Mutating an antibody Fv against FlhD

The target is the flagellar transcriptional regulator FlhD from Paraburkholderia, possibly one domain of it: MQDRTLTKKSDSLQAIAAFNQSYLLLAQRMLAEDREQAKRALGLSDSMATRICSLTASEIEVLAESSDVICQFRVDAAPGRA

The starting antibody Fv is: VH: QVQLVQSGAEVKKPGSSVKVSCKASGGSIISMGISWVRQAPGQGLEWMGWIIALFDKTNYAQKFQGRVIITADESSNTAYMELNSLKSEDTAVYYCAKKTVLKDPKKGEKTSAAIGIWGQGTMVTVSS VL: DIVLTQTPLSLPVSLGDQASISCRSSQSLLDSNGDNYLHWYLQKPGQSPKLLIYKASNRLSGVPDRFSGSGSGTDFTLKISRVEAEDLGVYFCSQDVKRRPPTFGAGTKLELK

Here is the predicted structure of the unmutated complex.
Amino acid sequence: MQDRTLTKKSDSLQAIAAFNQSYLLLAQRMLAEDREQAKRALGLSDSMATRICSLTASEIEVLAESSDVICQFRVDAAPGRA
Amino acid sequence: QVQLVQSGAEVKKPGSSVKVSCKASGGSIISMGISWVRQAPGQGLEWMGWIIALFDKTNYAQKFQGRVIITADESSNTAYMELNSLKSEDTAVYYCAKKTVLKDPKKGEKTSAAIGIWGQGTMVTVSS
Amino acid sequence: DIVLTQTPLSLPVSLGDQASISCRSSQSLLDSNGDNYLHWYLQKPGQSPKLLIYKASNRLSGVPDRFSGSGSGTDFTLKISRVEAEDLGVYFCSQDVKRRPPTFGAGTKLELK
């Protein structure tokens, strides 16, 4: 029988890592297509956009696994300001 | 191919501060998680804290909270560890270290990571 | 914090002996993916630690196959099948379970009798 408590905690941590990786990969794709639109859509500063674009796939995997949830709900998702 | 090169040995008086540098090559420091680990003479390894500069996130071991400041500077590709209010017990070799990306054959193309790249160490001696 | 207890702390050997080093964790290091976040390092005198074994049983490229790691959960073992002079030094286990402070065992000094 598996340790259900540890397994549940590990499942949540693995889900956070997968979410972070998916976010970073999506951000890279959007920035490559239209940088300024991606910055507005994702609420990114120019410096963060540049840093995200510079990440390799391997770096993304390591950072995603090592981090808390890296995005949060935007309090104002209305166009023009975020 | 990432390498971490640290600043040279220092001799300090009690009550002063030390700031050790860790310059990265073969990759950008902002995309790395950099840990600082120390080792007193003849003793084991003690993790002090970590920085992920991309997320502007630091995490300090409870023992060092309030005395240690870990930073990173993208333009110089260098991480720093500053330890304040030095005591003789702080005499140690201080290492910066990062996780290395490792293949996991059992998991196909999925990668693994463990601390695998260490700086050469910086001896800090605290004495009167 | 997760405590790693190594035994023995000192292991005198003759060259060619088999060596076995134990690392016991205060909490399970096994995650839901089946990974054990337990690693083994060798530190030779005057050098920084070098990674030998990651995730309990995987040898880093370039590490001789006389080194093997085993165990899961809370109990882990590093074995050296035939000790050579270059293997002498201090062996540390380390854990880096996600979102927890990393910790190290106290070390096992592998030394000549």

HC and LC mark the antibody's heavy and light chains, each numbered sequentially, and residues without either label belong to FlhD. The site is mostly helical. It includes a stretch from Lys9 to Ala17 and another from Met48 to Ile70, where hydrophobic side chains lie among polar and charged ones. All structures and binding effects here are computed rather than measured, and may be mistaken. The starting Fv, which cannot be placed reliably on FlhD, is the first working design.

1. Mutating HC serine 31 to aspartate, HC phenylalanine 55 to leucine and HC lysine 110 to arginine gives a predicted loss. The mutations touch all three heavy-chain binding loops, CDR-H1, CDR-H2 and CDR-H3. Neither design has a dependable pose, so contacts cannot explain the result.

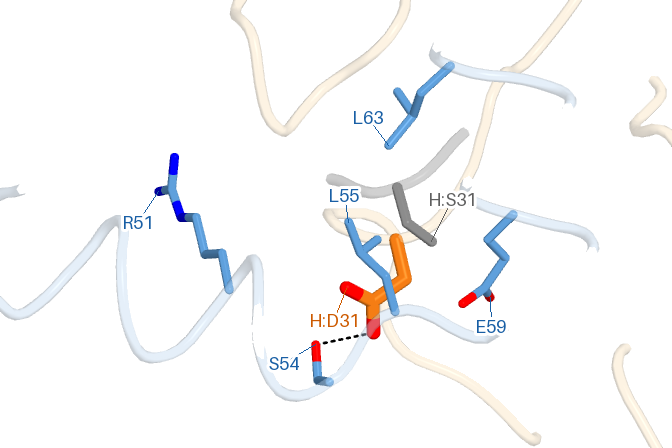
HC serine 31 to aspartate is shown near Arg51, Leu55 and Glu59, with the old side chain gray, the new one orange and target residues blue. Each close-up shows one of several predicted models, with close polar atoms joined by dashes; the text goes by what most predictions agree on, which may be fewer bonds.

2. With HC serine 31 changed to alanine and HC leucine 54 to aspartate, the Fv ranks lower. Its placement remains uncertain. Trading a hydrophobic CDR-H2 side chain for a charge may be costly, but the two effects cannot be separated, and the starting Fv stays.

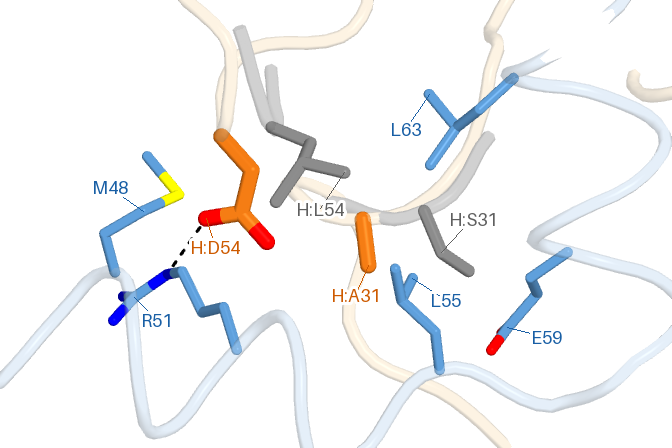
HC leucine 54 to aspartate and HC serine 31 to alanine appear with Met48, Arg51, Leu55 and Glu59.

3. HC alanine 113 to valine, in CDR-H3, is predicted to improve binding. The Fv now takes a credible pose, with HC Val113 resting against Val62 and Glu65. Valine's extra methyl groups plausibly reach nonpolar surface that alanine cannot. This variant becomes the working design.

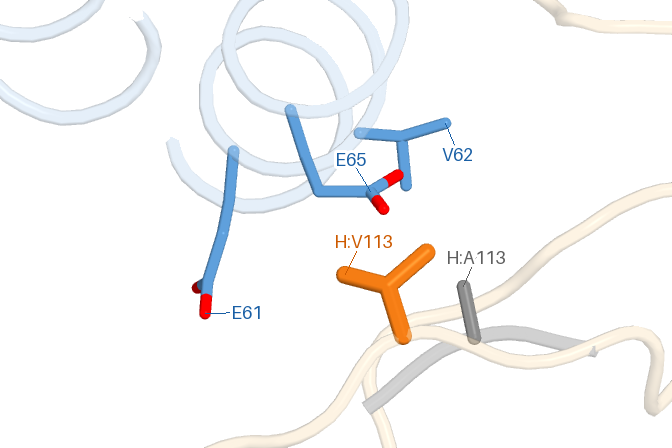
HC alanine 113 to valine is shown beside Glu61, Val62 and Glu65.

4. Combining HC valine 101 to threonine, LC aspartate 31 to tryptophan and LC lysine 98 to proline brings a large predicted loss. In the working design, HC Val101 in CDR-H3 contacts Ser58 and Glu61, LC Asp31 in CDR-L1 hydrogen-bonds to Gln14, and LC Lys98 in CDR-L3 lies against Leu13. The variant has no reliable pose. Tryptophan cannot accept a hydrogen bond as aspartate does, and proline restricts the backbone, but any of the three mutations could be responsible.

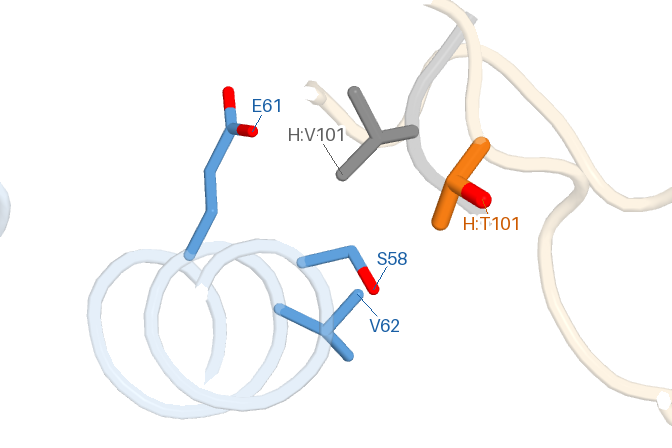
HC valine 101 to threonine is drawn with Ser58, Glu61 and Val62.

5. HC leucine 54 to glutamine, together with LC aspartate 31 to histidine, ranks far lower. HC Leu54 nestles against Met48, Arg51 and Leu55 in the working design, while the variant cannot be placed with confidence. Polar glutamine probably suits that largely greasy patch poorly, and histidine may disturb the hydrogen bond to Gln14.

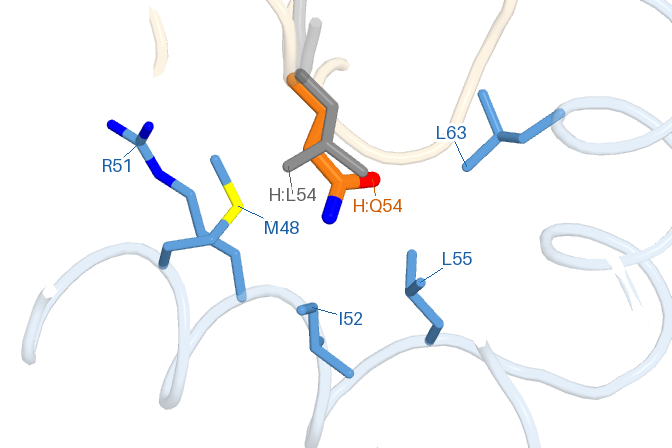
HC leucine 54 to glutamine is shown near Met48, Arg51 and Leu55, with the variant laid onto the earlier design's pose.

6. On its own, HC leucine 54 to tyrosine is predicted to impair binding severely. The defined pose, with leucine against Met48, Arg51 and Leu55, again disappears. This single mutation shows that the position itself is sensitive. Tyrosine's rigid ring and hydroxyl may be too bulky or too polar for the patch.

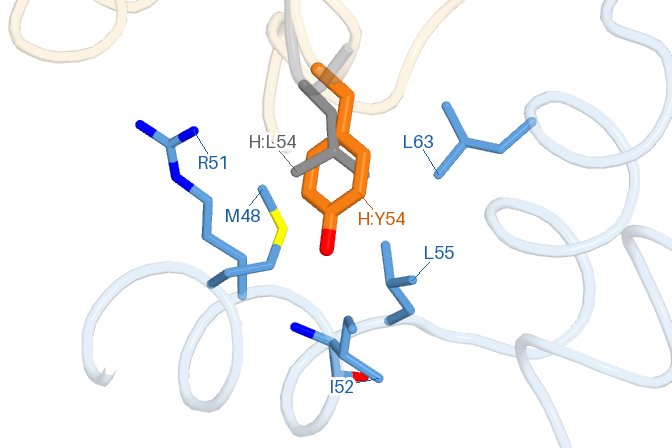
HC leucine 54 to tyrosine appears among Met48, Arg51, Leu55 and Leu63.

7. Changing HC serine 31 to threonine, HC lysine 107 to glutamate and LC arginine 99 to aspartate leaves the ranking about the same. Where HC Ser31 simply touches Glu59, threonine hydrogen-bonds to it and reaches Leu55. In CDR-L3, LC position 99 keeps its contact with Leu13 but swaps a salt bridge to Asp68 for one to Lys9. HC position 107 makes no lasting contact in either form. The effects may be small or may cancel, and the working design is unchanged.

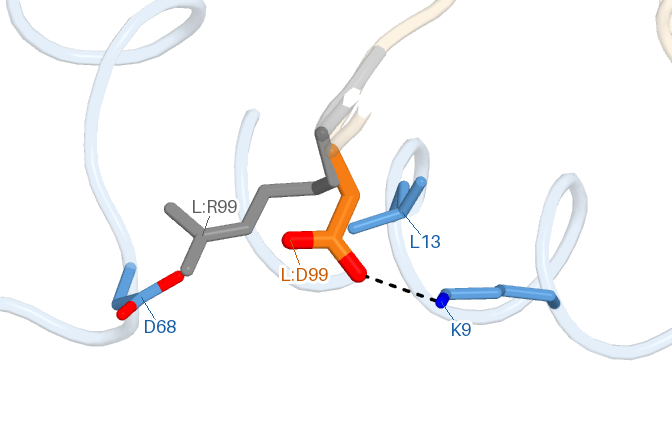
LC arginine 99 to aspartate is shown with Lys9, Leu13 and Asp68.

8. HC valine 113 to arginine, paired with LC leucine 30 to tyrosine, is predicted to diminish binding sharply. The pose becomes uncertain. LC Leu30 has no stable contact to lose, so suspicion falls on replacing the valine that sits against Val62 and Glu65. Despite the nearby glutamates, arginine may be too long for this spot, although the trial does not isolate it.

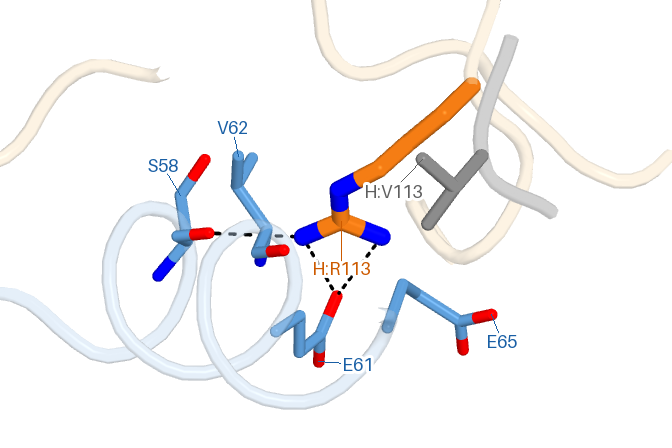
HC valine 113 to arginine is drawn beside Glu61, Val62 and Glu65.

9. The variant carrying HC phenylalanine 55 to glutamine and LC serine 28 to arginine ranks lower. HC Phe55 covers Leu63, Ser67 and Ile70, whereas glutamine offers only a hydrogen bond to Ser67. LC Arg28 adds a salt bridge to Asp3 from a previously unengaged position, and HC Ser31 gains a hydrogen bond to Glu59. These polar links apparently fail to repay the lost hydrophobic packing.

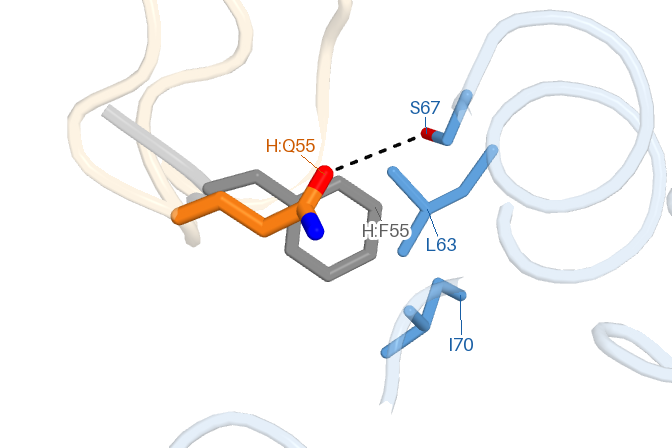
HC phenylalanine 55 to glutamine appears with Leu63, Ser67 and Ile70.

10. HC valine 101 to alanine, HC lysine 107 to glutamate and LC arginine 99 to aspartate together yield a predicted gain. HC Ala101 stays on Ser58 but lets go of Glu61, HC Glu107 finds no steady partner, and LC Asp99 again pairs with Lys9 in place of arginine's bridge to Asp68. Relative to trial 7, the advantage could come from alanine at HC 101, from keeping HC Ser31, or from both. All three mutations enter the working design.

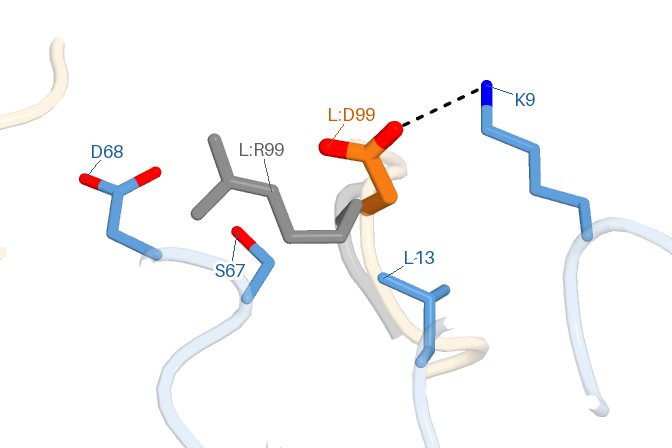
LC arginine 99 to aspartate is shown among Lys9, Leu13, Ser67 and Asp68.

11. Mutating HC threonine 100 to serine and HC glycine 108 to proline is predicted to boost binding. HC position 100 only grazes Val62 before and after, and HC position 108 has no persistent contact. Elsewhere in CDR-H3, however, HC Lys103 gains a salt bridge to Glu61. The benefit may be indirect, perhaps because proline stiffens the loop in a useful shape. Both mutations are kept.

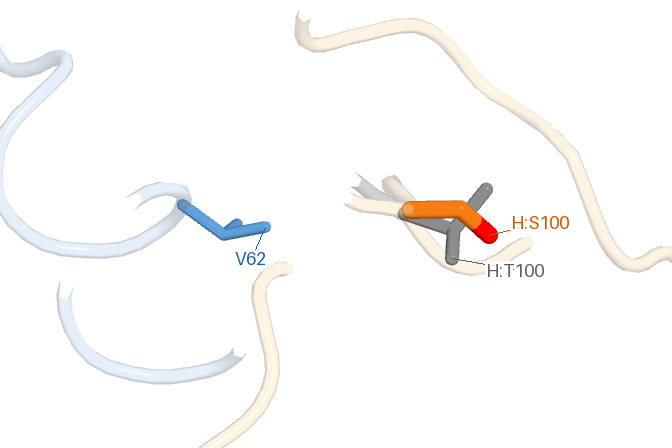
HC threonine 100 to serine is drawn next to Val62.

12. HC serine 100 to glycine plus LC aspartate 99 to methionine produces a large predicted loss. Glycine still just brushes Val62. Methionine spreads over Leu13, Ile16, Ser67 and Asp68 but gives up the salt bridge to Lys9. Added hydrogen bonds from HC Ser31 to Glu59 and from LC Lys98 to Gln14 do not rescue the variant. The missing charge pair, a floppier CDR-H3 or both may be the cause.

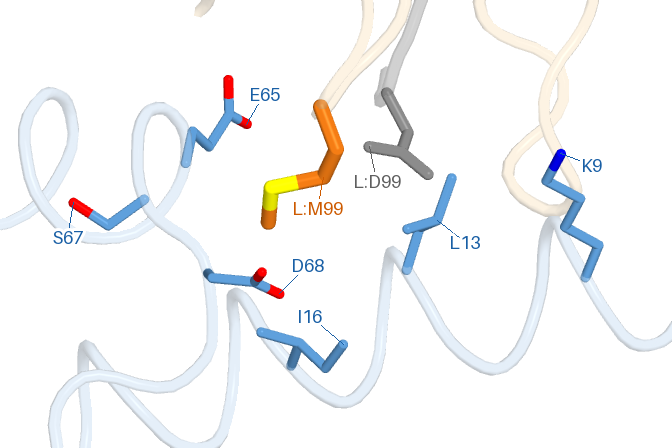
LC aspartate 99 to methionine appears with Lys9, Leu13, Ile16, Ser67 and Asp68.

13. Tried alone, HC serine 31 to threonine ranks lower. As in trial 7, a simple contact with Glu59 becomes a hydrogen bond, and the side chain reaches Leu55. These contacts do not explain the drop. The result does suggest that this mutation may mask a benefit from its companions in trial 7.

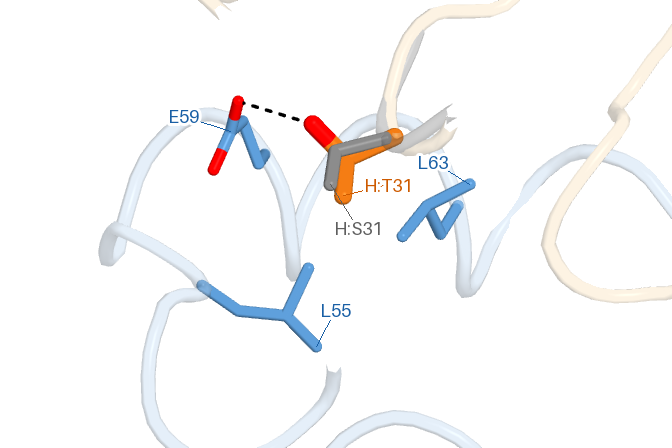
HC serine 31 to threonine is shown beside Leu55, Glu59 and Leu63.

14. Together, HC isoleucine 52 to leucine, HC phenylalanine 55 to threonine and LC serine 32 to glycine are predicted to impair binding greatly. HC Leu52 meets Leu63 more fully than isoleucine does, but HC Thr55 loses the ring's hold on Leu63 and Ile70. LC Gly32 makes a backbone hydrogen bond to Ser10 in place of serine's bonds to Asp11 and Gln14. New hydrogen bonds form to Arg51 and Glu59, yet HC Leu54 leaves Leu55 and HC Lys103 loses its salt bridge. Removing the ring is a likely contributor, as in trial 9.

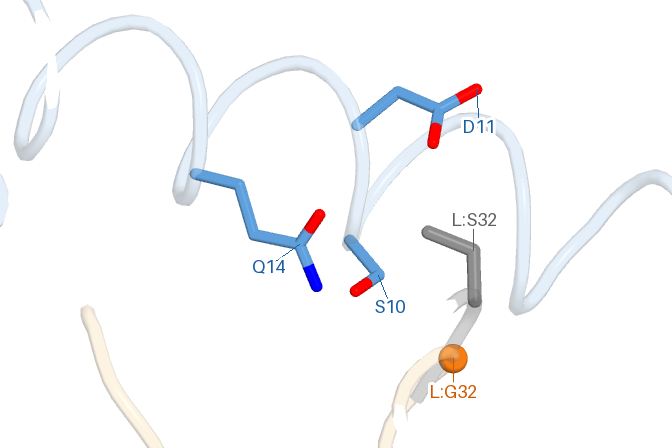
LC serine 32 to glycine is drawn with Ser10, Asp11 and Gln14.

15. With HC isoleucine 30 changed to valine and HC glycine 33 to arginine, both in CDR-H1, the Fv ranks higher. Valine leans on Arg51 just as isoleucine does, and arginine lightly touches Val62 where glycine has no regular contact. Such small differences leave the gain unexplained, and neither mutation can take sole credit. Both join the working design.

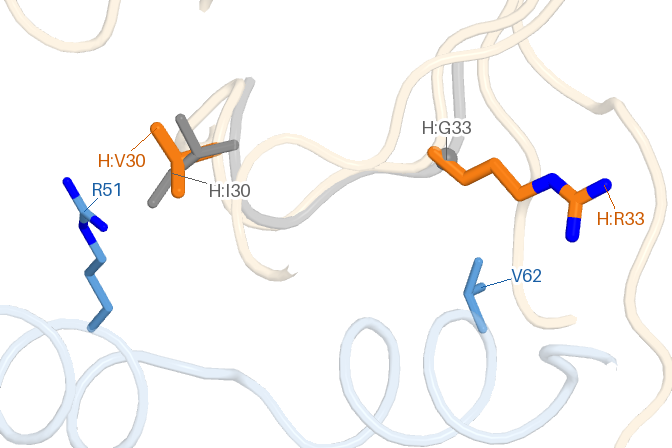
HC isoleucine 30 to valine and HC glycine 33 to arginine appear with Arg51 and Val62.

16. HC serine 31 to glutamate with LC aspartate 99 to threonine ranks far lower. HC Glu31 hydrogen-bonds to Ser54 and touches Leu55, but brings its negative charge close to Glu59. LC Thr99 contacts Leu13 and Ser66 and has no salt bridge to Lys9. Some new packing appears elsewhere, while HC Val113 leaves Glu65 and CDR-L1 loses hydrogen bonds to Asp11 and Gln14. Charge repulsion and the broken charge pair may both contribute.

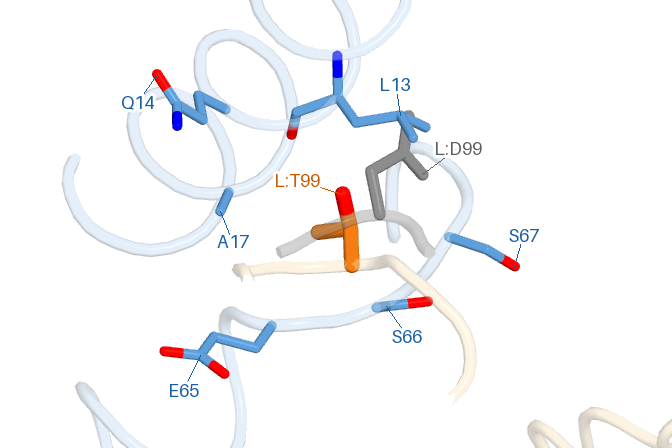
LC aspartate 99 to threonine is shown near Leu13, Ser66 and Ser67, with the old binder laid onto the new pose.

The best design overall comes from trial 15 and ranks far higher than the start, with a predicted interface of moderate confidence. It carries HC Val30, HC Arg33, HC Ser100, HC Ala101, HC Glu107, HC Pro108, HC Val113 and LC Asp99.

Its sequence is: VH: QVQLVQSGAEVKKPGSSVKVSCKASGGSIVSMRISWVRQAPGQGLEWMGWIIALFDKTNYAQKFQGRVIITADESSNTAYMELNSLKSEDTAVYYCAKKSALKDPKEPEKTSVAIGIWGQGTMVTVSS VL: DIVLTQTPLSLPVSLGDQASISCRSSQSLLDSNGDNYLHWYLQKPGQSPKLLIYKASNRLSGVPDRFSGSGSGTDFTLKISRVEAEDLGVYFCSQDVKDRPPTFGAGTKLELK

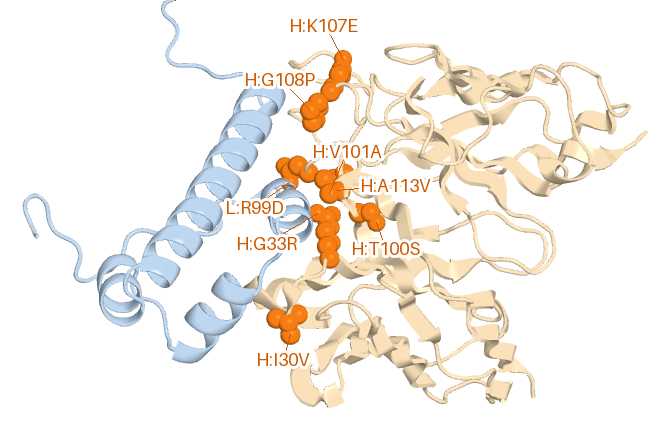
The whole final complex is shown with FlhD pale blue, the Fv pale orange and the side chains that differ from the start as orange spheres.

Against FlhD, the predictions favor hydrophobic side chains of fitting size: HC Leu54 on Met48, Arg51 and Leu55, HC Phe55 on Leu63 and Ile70, and HC Val113 on Val62 and Glu65. Single mutations support the choices at HC 54 and HC 113, while the case for the ring rests on combined ones.

Around this packing, the models favor complementary charges, pairing LC Asp99 with Lys9, HC Lys103 with Glu61, LC Lys98 with Glu65 and the framework's HC Glu74 with Arg51. The short polar residues LC Asp31, LC Ser32 and LC Asn33 supply hydrogen bonds to the patch of Ser10, Asp11 and Gln14. Serine is preferred at HC 31, and a stiffer CDR-H3 may help.

The predictions argue against polar or bulky replacements at HC 54 and, less directly, against removing the ring at HC 55, placing arginine at HC 113, putting an acid at HC 31 beside Glu59, or making LC 99 neutral. Extra hydrogen bonds alone are no assurance of a predicted gain, especially when they come at the expense of hydrophobic packing or a salt bridge.